Mutating a minibinder against a TetR-type protein

Our target is an HTH tetR-type domain-containing protein from Enterococcus devriesei.

Target sequence: MKRKDDTKRTKMLDAAAEIILQEGAAAISTIKVAKAVGVAQSNVYLYFKNKNDLLLNTYQRELSRIRSAGDTFQYFNDAALPIEQRVESYVHSIYDYAIEHPDSLTLIEQIKMLNLSEMDLFNTDTVVIDLITEAIQQGYLKNLPVNLHMVTVFNIMHRHALNLKENLYSKDQYSYKEISQMVLDAIKATKR

Starting binder: MSPAESRKWLRDLAEFYVKHQRQARAGSPKAAEIAEEVRQYVKNELTRSERALFNRFVREARRQ

Computed backbone of the complex, before any changes:
Amino acid sequence: MKRKDDTKRTKMLDAAAEIILQEGAAAISTIKVAKAVGVAQSNVYLYFKNKNDLLLNTYQRELSRIRSAGDTFQYFNDAALPIEQRVESYVHSIYDYAIEHPDSLTLIEQIKMLNLSEMDLFNTDTVVIDLITEAIQQGYLKNLPVNLHMVTVFNIMHRHALNLKENLYSKDQYSYKEISQMVLDAIKATKR
Amino acid sequence: MSPAESRKWLRDLAEFYVKHQRQARAGSPKAAEIAEEVRQYVKNELTRSERALFNRFVREARRQ
């Protein structure tokens, strides 16, 4: 019973993600999701209050996937490491995730553009917020808003991944080191 | 979907809509929100012929 309910909920979120990727986040509806899954309309409302709740749950699932991805996440969360290594580890984790799952980042951006009232990326990712705040306090990162640092890393890596997917250039032409250095130069404080 | 499956889908949607309209008139804010989601789906996603069929099924559902 409980496992079967989780399967229906997962199918609804998968259908929502596909609709968003194909048509954009503004096109989502609970009725479209019901049709795509092949269930009665009332069934979707057992799991999601309305379309905004469906959007918020899709968004939060993608953020959770980023947190769970890859070995490099544990490195930037390791307070025993120097701040420089922790920030570089964060940049690396976003790069790897963007390359492997560009559609996940597209979903996040599409849903973010709707400006839903409960959609605050900062509230769901305190580990990254604390890391960036500490790096600013130590003088490693520019003294600029935490959100702009996060957006700089996230959006550049996402655009890079989309450019590769669209064959604007190849992965062999530009290494991880080159792409990450561009991002790090944008966020790092100027040294004497 | 087959034509028969599409017709059944639209009839089911019309009955779902009428049910929530009635609950909204009885004072349910959630039912009002659900009814509005159906109206938006019908407006944005149905063809002219599908909408005509949906409206027919709404009238039929209201007679019961």

Every structure and binding outcome here is a computer prediction, with nothing measured.

1. We begin with Y41H, in the binder's second helix. Against the starting design, it is predicted to make a far poorer binder. The tyrosine lies against the target's I31 and K32, and with histidine there the complex can no longer be modelled with confidence. Histidine is smaller and more polar, so we can infer that it is a poor cover for an isoleucine and the hydrocarbon stem of a lysine. The starting sequence remains our working design.

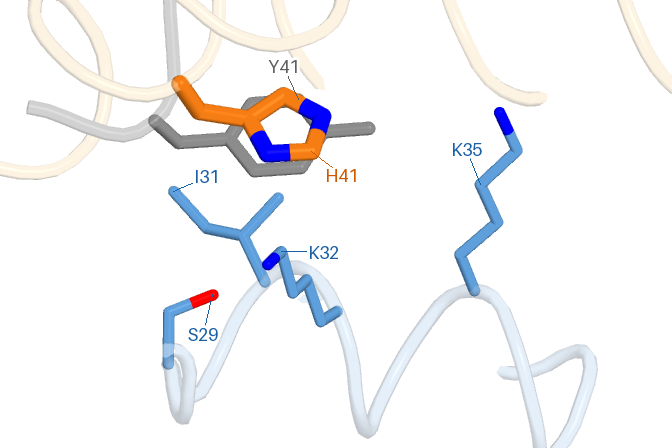
Y41H near the target's S29, I31, K32 and K35, with the old side chain in gray, the new one in orange and target residues in blue. Here and below, any dashes link polar atoms that lie close in one sampled model; the description keeps to bonds found in a majority of the models.

2. Now to the first helix, and W9F. This mutation likely leaves complex formation about where it was. The tryptophan rests on the target's I31, A34, K35 and Q41, and phenylalanine keeps all of these except Q41. Nearby, the binder's V38 picks up the target's I31, while its E37 trades a backbone hydrogen bond with the target's K51 for one with T30. A smaller aromatic ring seems able to do the essential job, but with no gain we keep W9.

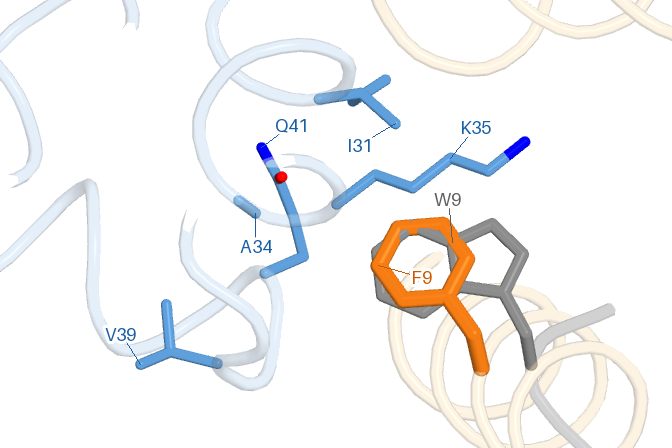
W9F with the target's I31, A34, K35, V39 and Q41.

3. At the same position, the W9L candidate is expected to bind the target far less tightly than the working design. Leucine gives up the tryptophan's whole patch and settles against the target's G38 and V39, and the binder's E33 loses its hydrogen bond to the target's N50. Set this beside phenylalanine, and the suggestion is that being hydrophobic is not enough: the patch suits a broad, flat ring. W9 stays.

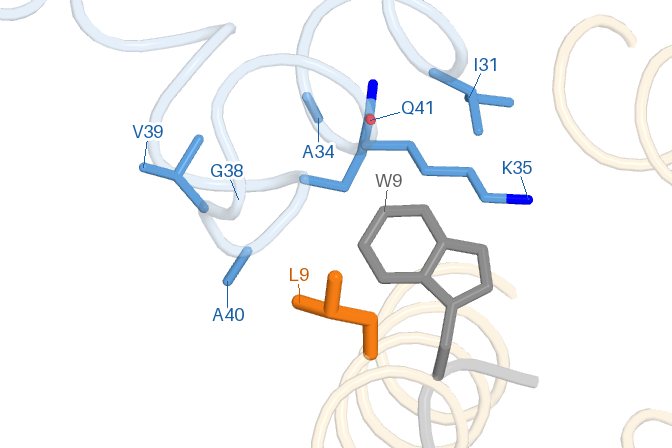
W9L with the target's I31, A34, K35, G38, V39, A40 and Q41.

4. Applied to the second helix, E45G is predicted to be detrimental to binding. The glutamate packs against the target's K32 and forms a salt bridge with it, although it also sits near the like charge of the target's E23. Glycine makes no lasting contact. Apparently, escaping that repulsion does not pay for the lost salt bridge, and glycine may loosen the helix too. We keep E45.

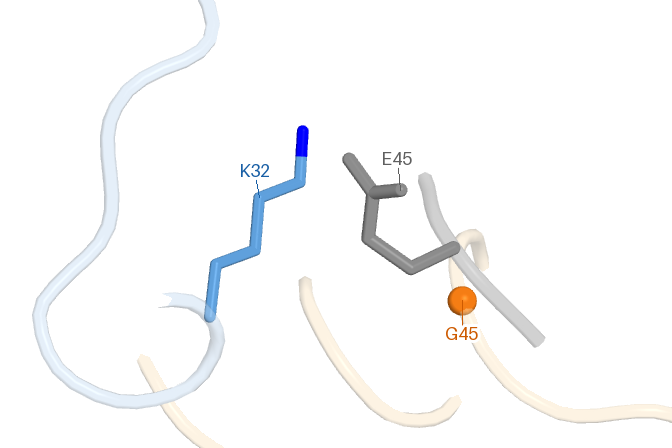
E45G with the target's K32.

5. Next comes E37T, also in the second helix, which is predicted to make a better binder than the working design. The glutamate hydrogen bonds to the target's T30 and Y45 and to the backbone of K51, and it leans on Y45 and N50. Threonine only grazes the target's T30, I31 and Y45. So the contacts alone do not explain the gain. One possibility is that holding a charged group away from water costs more here than its hydrogen bonds return. We carry E37T forward into the working design.

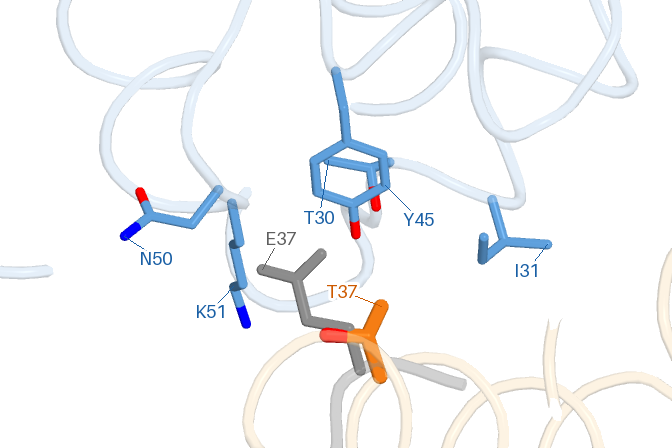
E37T with the target's T30, I31, Y45, N50 and K51.

6. Back in the first helix, F16L likely disfavors complex formation. The phenylalanine spans the target's Q41, S42 and Y45, whereas leucine holds on to S42 alone. The binder's W9 gains contact with the target's I31 and a hydrogen bond from its own backbone to Q41, but these do not seem to compensate. Leucine probably lacks the reach and flat face to cover this stretch, so F16 stays.

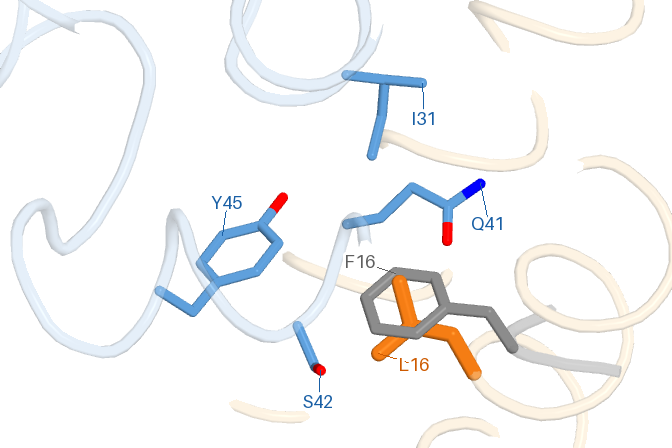
F16L with the target's I31, Q41, S42 and Y45.

7. The E33K candidate, a charge reversal in the second helix, is expected to bind far less tightly than the working design. The glutamate accepts a hydrogen bond from the target's N50, and lysine finds no stable partner. Notice that this asparagine sits between the target's K49 and K51 in the sequence. A positive side chain may therefore be unwelcome, besides being unable to accept the bond. We keep E33.

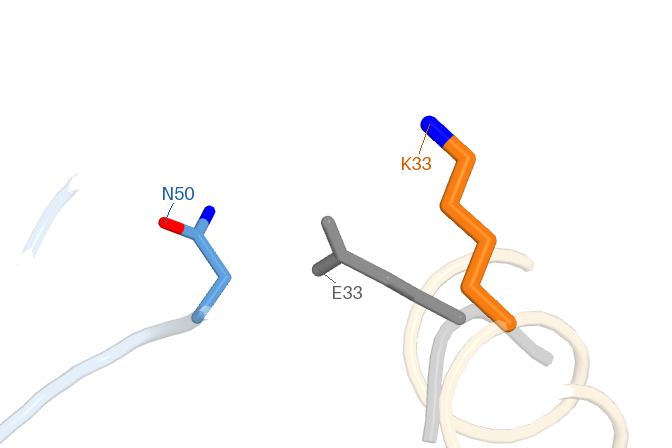
E33K with the target's N50.

8. In the first helix, D12P is predicted to be detrimental to binding. Aspartate and proline each just brush the target's Q41, so the contacts tell us little. The likelier cause is the backbone. Proline has no amide hydrogen to give to a helix, and it could distort the stretch that presents the binder's W9, L13 and F16. The working design keeps D12.

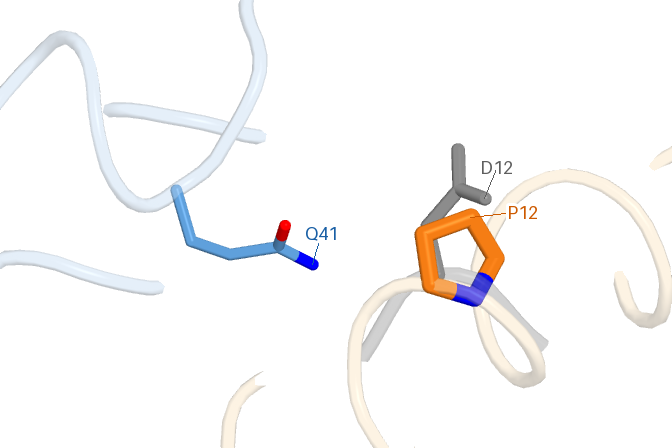
D12P with the target's Q41.

9. Against the working design, F16Y is predicted to make a much poorer binder. Tyrosine retains the target's Q41 and S42 but loses Y45. The binder's T37 gains contact with the target's I31, while its E33 loses the hydrogen bond to N50. All we have added is a hydroxyl, which suggests that the tip of this ring has little room, or no good partner for a polar group. F16 stays.

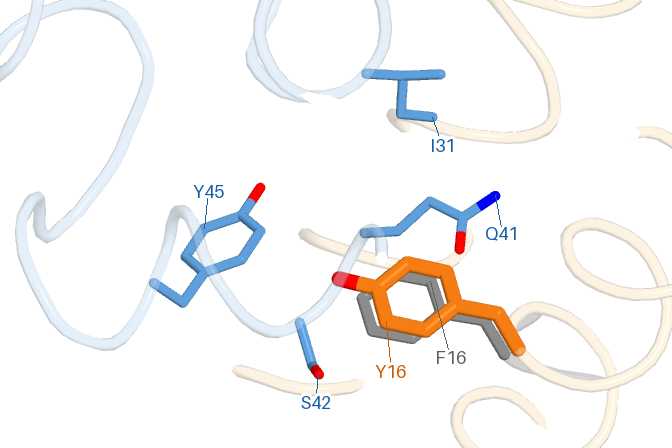
F16Y with the target's I31, Q41, S42 and Y45.

10. I34N, in the second helix, likely disfavors complex formation, and strongly. Isoleucine packs against the target's Y45; asparagine does so too and adds a hydrogen bond. Elsewhere, though, the binder's E33 loses its bond to the target's N50, and its W9 shifts from the target's A34 and Q41 toward I31 and the backbone of V39. A polar amide may sit badly at this spot, and asparagine is also a weak helix former. The mutation is dropped.

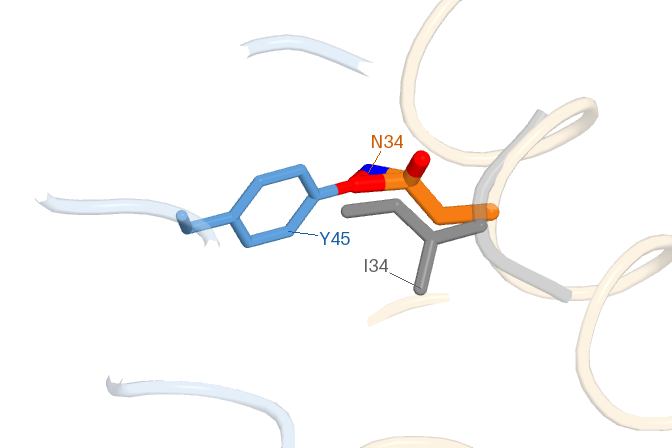
I34N with the target's Y45.

11. Now a pair in the second helix, K30Q/I34A. This candidate is expected to bind more tightly than the working design. The lysine has no persistent contact, whereas glutamine hydrogen bonds to the target's Y45, and alanine still packs on that tyrosine as isoleucine does. In the first helix, W9 exchanges the target's Q41 for I31 and a hydrogen bond to the backbone of V39, and D12 meets the target's A40. Perhaps a small, helix-friendly residue lets the tyrosine settle in while the glutamine secures it, but we cannot divide the credit. Both mutations join E37T in the working design.

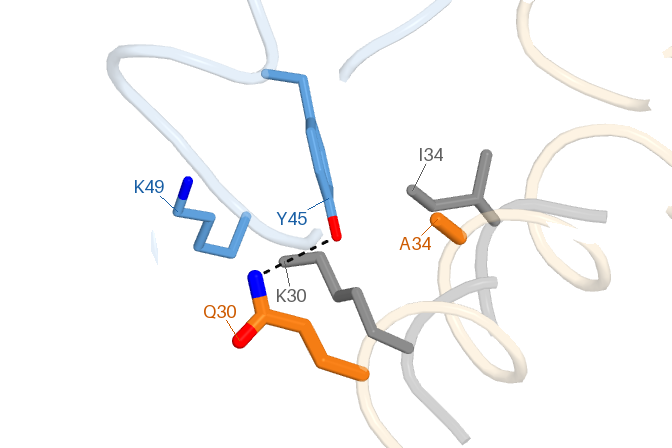
K30Q/I34A with the target's Y45 and K49.

12. Applied to this new working design, F16M/A34L is predicted to be severely detrimental to binding. The binder's F16 and A34 both touch the target's Y45, and with the two replaced there is no trustworthy model of the complex. Methionine removes a rigid ring, and leucine adds bulk. Either could be responsible, though the earlier isoleucine at 34 shows that a larger residue can fit there. We take neither.

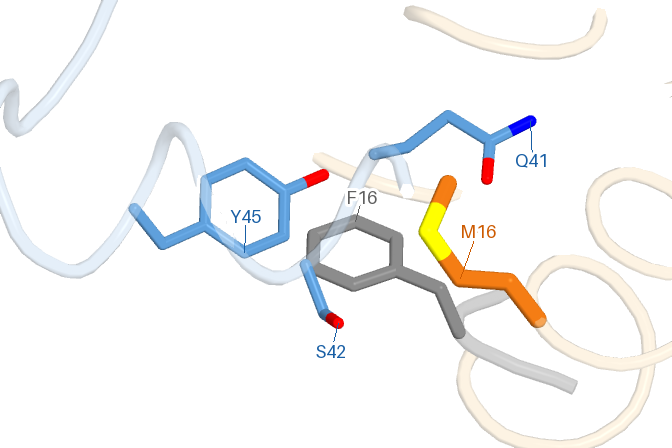
The F16M mutation of this pair, with the target's Q41, S42 and Y45.

13. Against the working design, E33N is predicted to make a far poorer binder. The glutamate packs on and hydrogen bonds to the target's N50, which the shorter, neutral asparagine scarcely reaches. Other contacts go too: the binder's H20 with the target's Y45, its D12 with A40, and its W9 with the backbone of V39. Taken with the lysine result, this points to a need for glutamate's reach, its negative charge, or both. E33 stays.

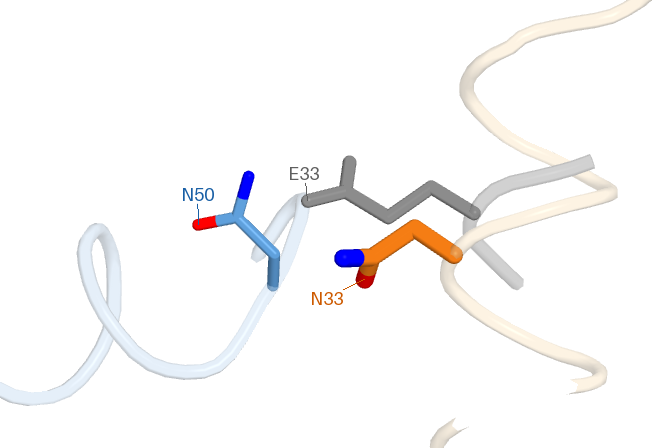
E33N with the target's N50.

14. F16I/Y41M changes a residue in each of the first two helices, and likely disfavors complex formation by a wide margin. The binder gives up the ring that covers the target's Q41, S42 and Y45, along with the ring on I31 and K32, and no reliable binding arrangement emerges. Both replacements are hydrophobic, so aromatic shape may be what is missing, although this candidate cannot separate the two losses. The working design is unchanged.

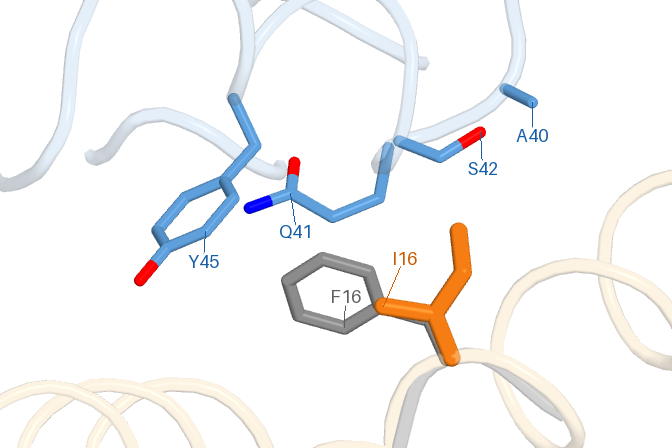
F16I, with the variant laid onto the earlier design's pose, beside the target's A40, Q41, S42 and Y45.

15. The A31M candidate, in the binder's second helix, is expected to bind much less tightly than the working design. The alanine makes no consistent contact with the target, and methionine only skims the target's Y45. That hardly accounts for so large a drop. The longer side chain might crowd its neighbors or disturb how the binder's helices fit together. We keep the alanine.

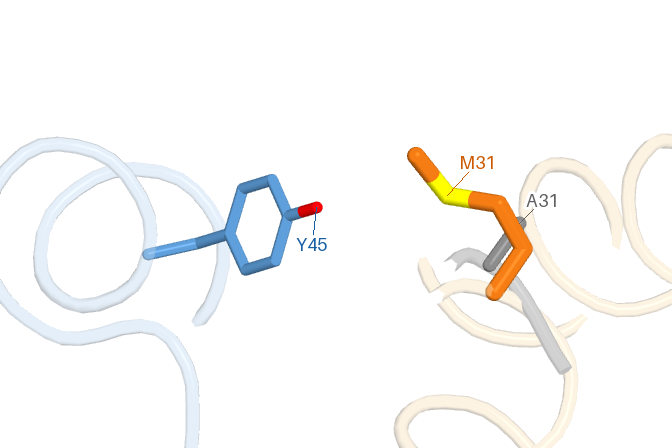
A31M with the target's Y45.

16. A34P/E50N, in the second and third helices, is predicted to be strongly detrimental to binding. Proline still packs on the target's Y45, but the binder's H20 and Q30 both lose that tyrosine, and its E33 loses the hydrogen bond to the target's N50. At binder position 50, a faint contact with the target's K35 disappears, while the binder's M1 gains that lysine. The losses clustered around position 34 suggest a helix distorted by proline, though removing the glutamate's charge may contribute. Neither mutation is kept.

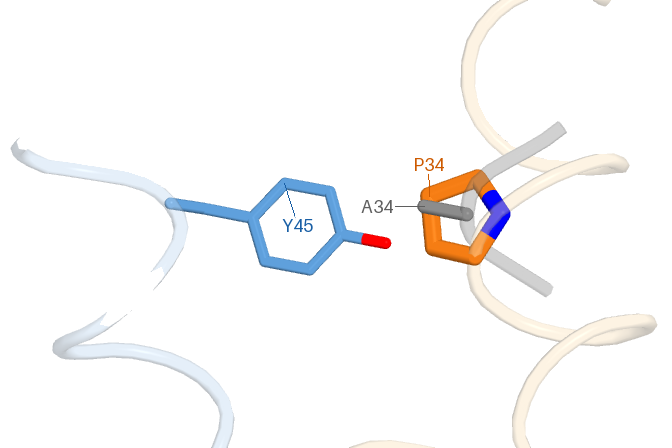
The A34P mutation of this pair, with the target's Y45.

17. We return to F16L, now with K30Q/I34A in place. Against the working design, it is predicted to make a far poorer binder. The phenylalanine again spans the target's Q41, S42 and Y45, and this time leucine yields no dependable model of the complex. The penalty is larger than before, perhaps because the ring matters more once position 34 is small. F16 stays.

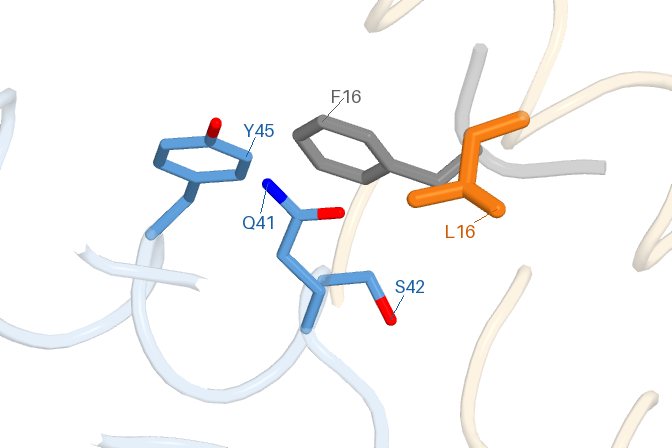
F16L with the target's Q41, S42 and Y45.

The best design overall is therefore K30Q/I34A/E37T. It is predicted to bind far better than the starting design, and its interface is modelled with confidence.

Final binder: MSPAESRKWLRDLAEFYVKHQRQARAGSPQAAEAAETVRQYVKNELTRSERALFNRFVREARRQ

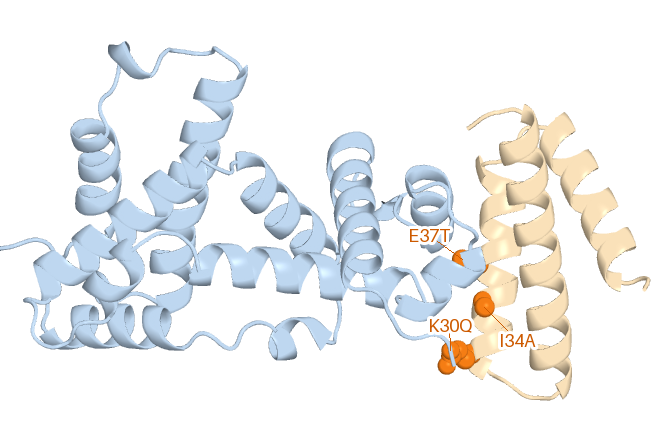
The whole final complex, with the target in pale blue, the binder in pale orange and the side chains that differ from the start as orange spheres.

So what does this target want? The predictions favor aromatic rings at three binder positions: tryptophan or phenylalanine at 9, on the target's I31, A34 and K35; phenylalanine at 16, across Q41, S42 and Y45; and tyrosine at 41, on I31 and K32. The binder's L13, T37 and V38 complete the cover over the target's I31, and at 37 the small, neutral threonine is preferred to glutamate despite giving up hydrogen bonds.

Around the target's Y45, the predictions favor glutamine at binder position 30 together with alanine at 34, with H20 packing alongside and position 31 left as alanine. They also favor two glutamates, one at 33 to hydrogen bond with the target's N50 and one at 45 to pair with its K32.

They argue against leucine in place of the rings at 9 or 16, a hydroxyl on the ring at 16, histidine at 41, the loss of either glutamate, and proline within the binding helices. Nor is an added hydrogen bond enough in itself, as the predicted loss with asparagine at 34 reminds us.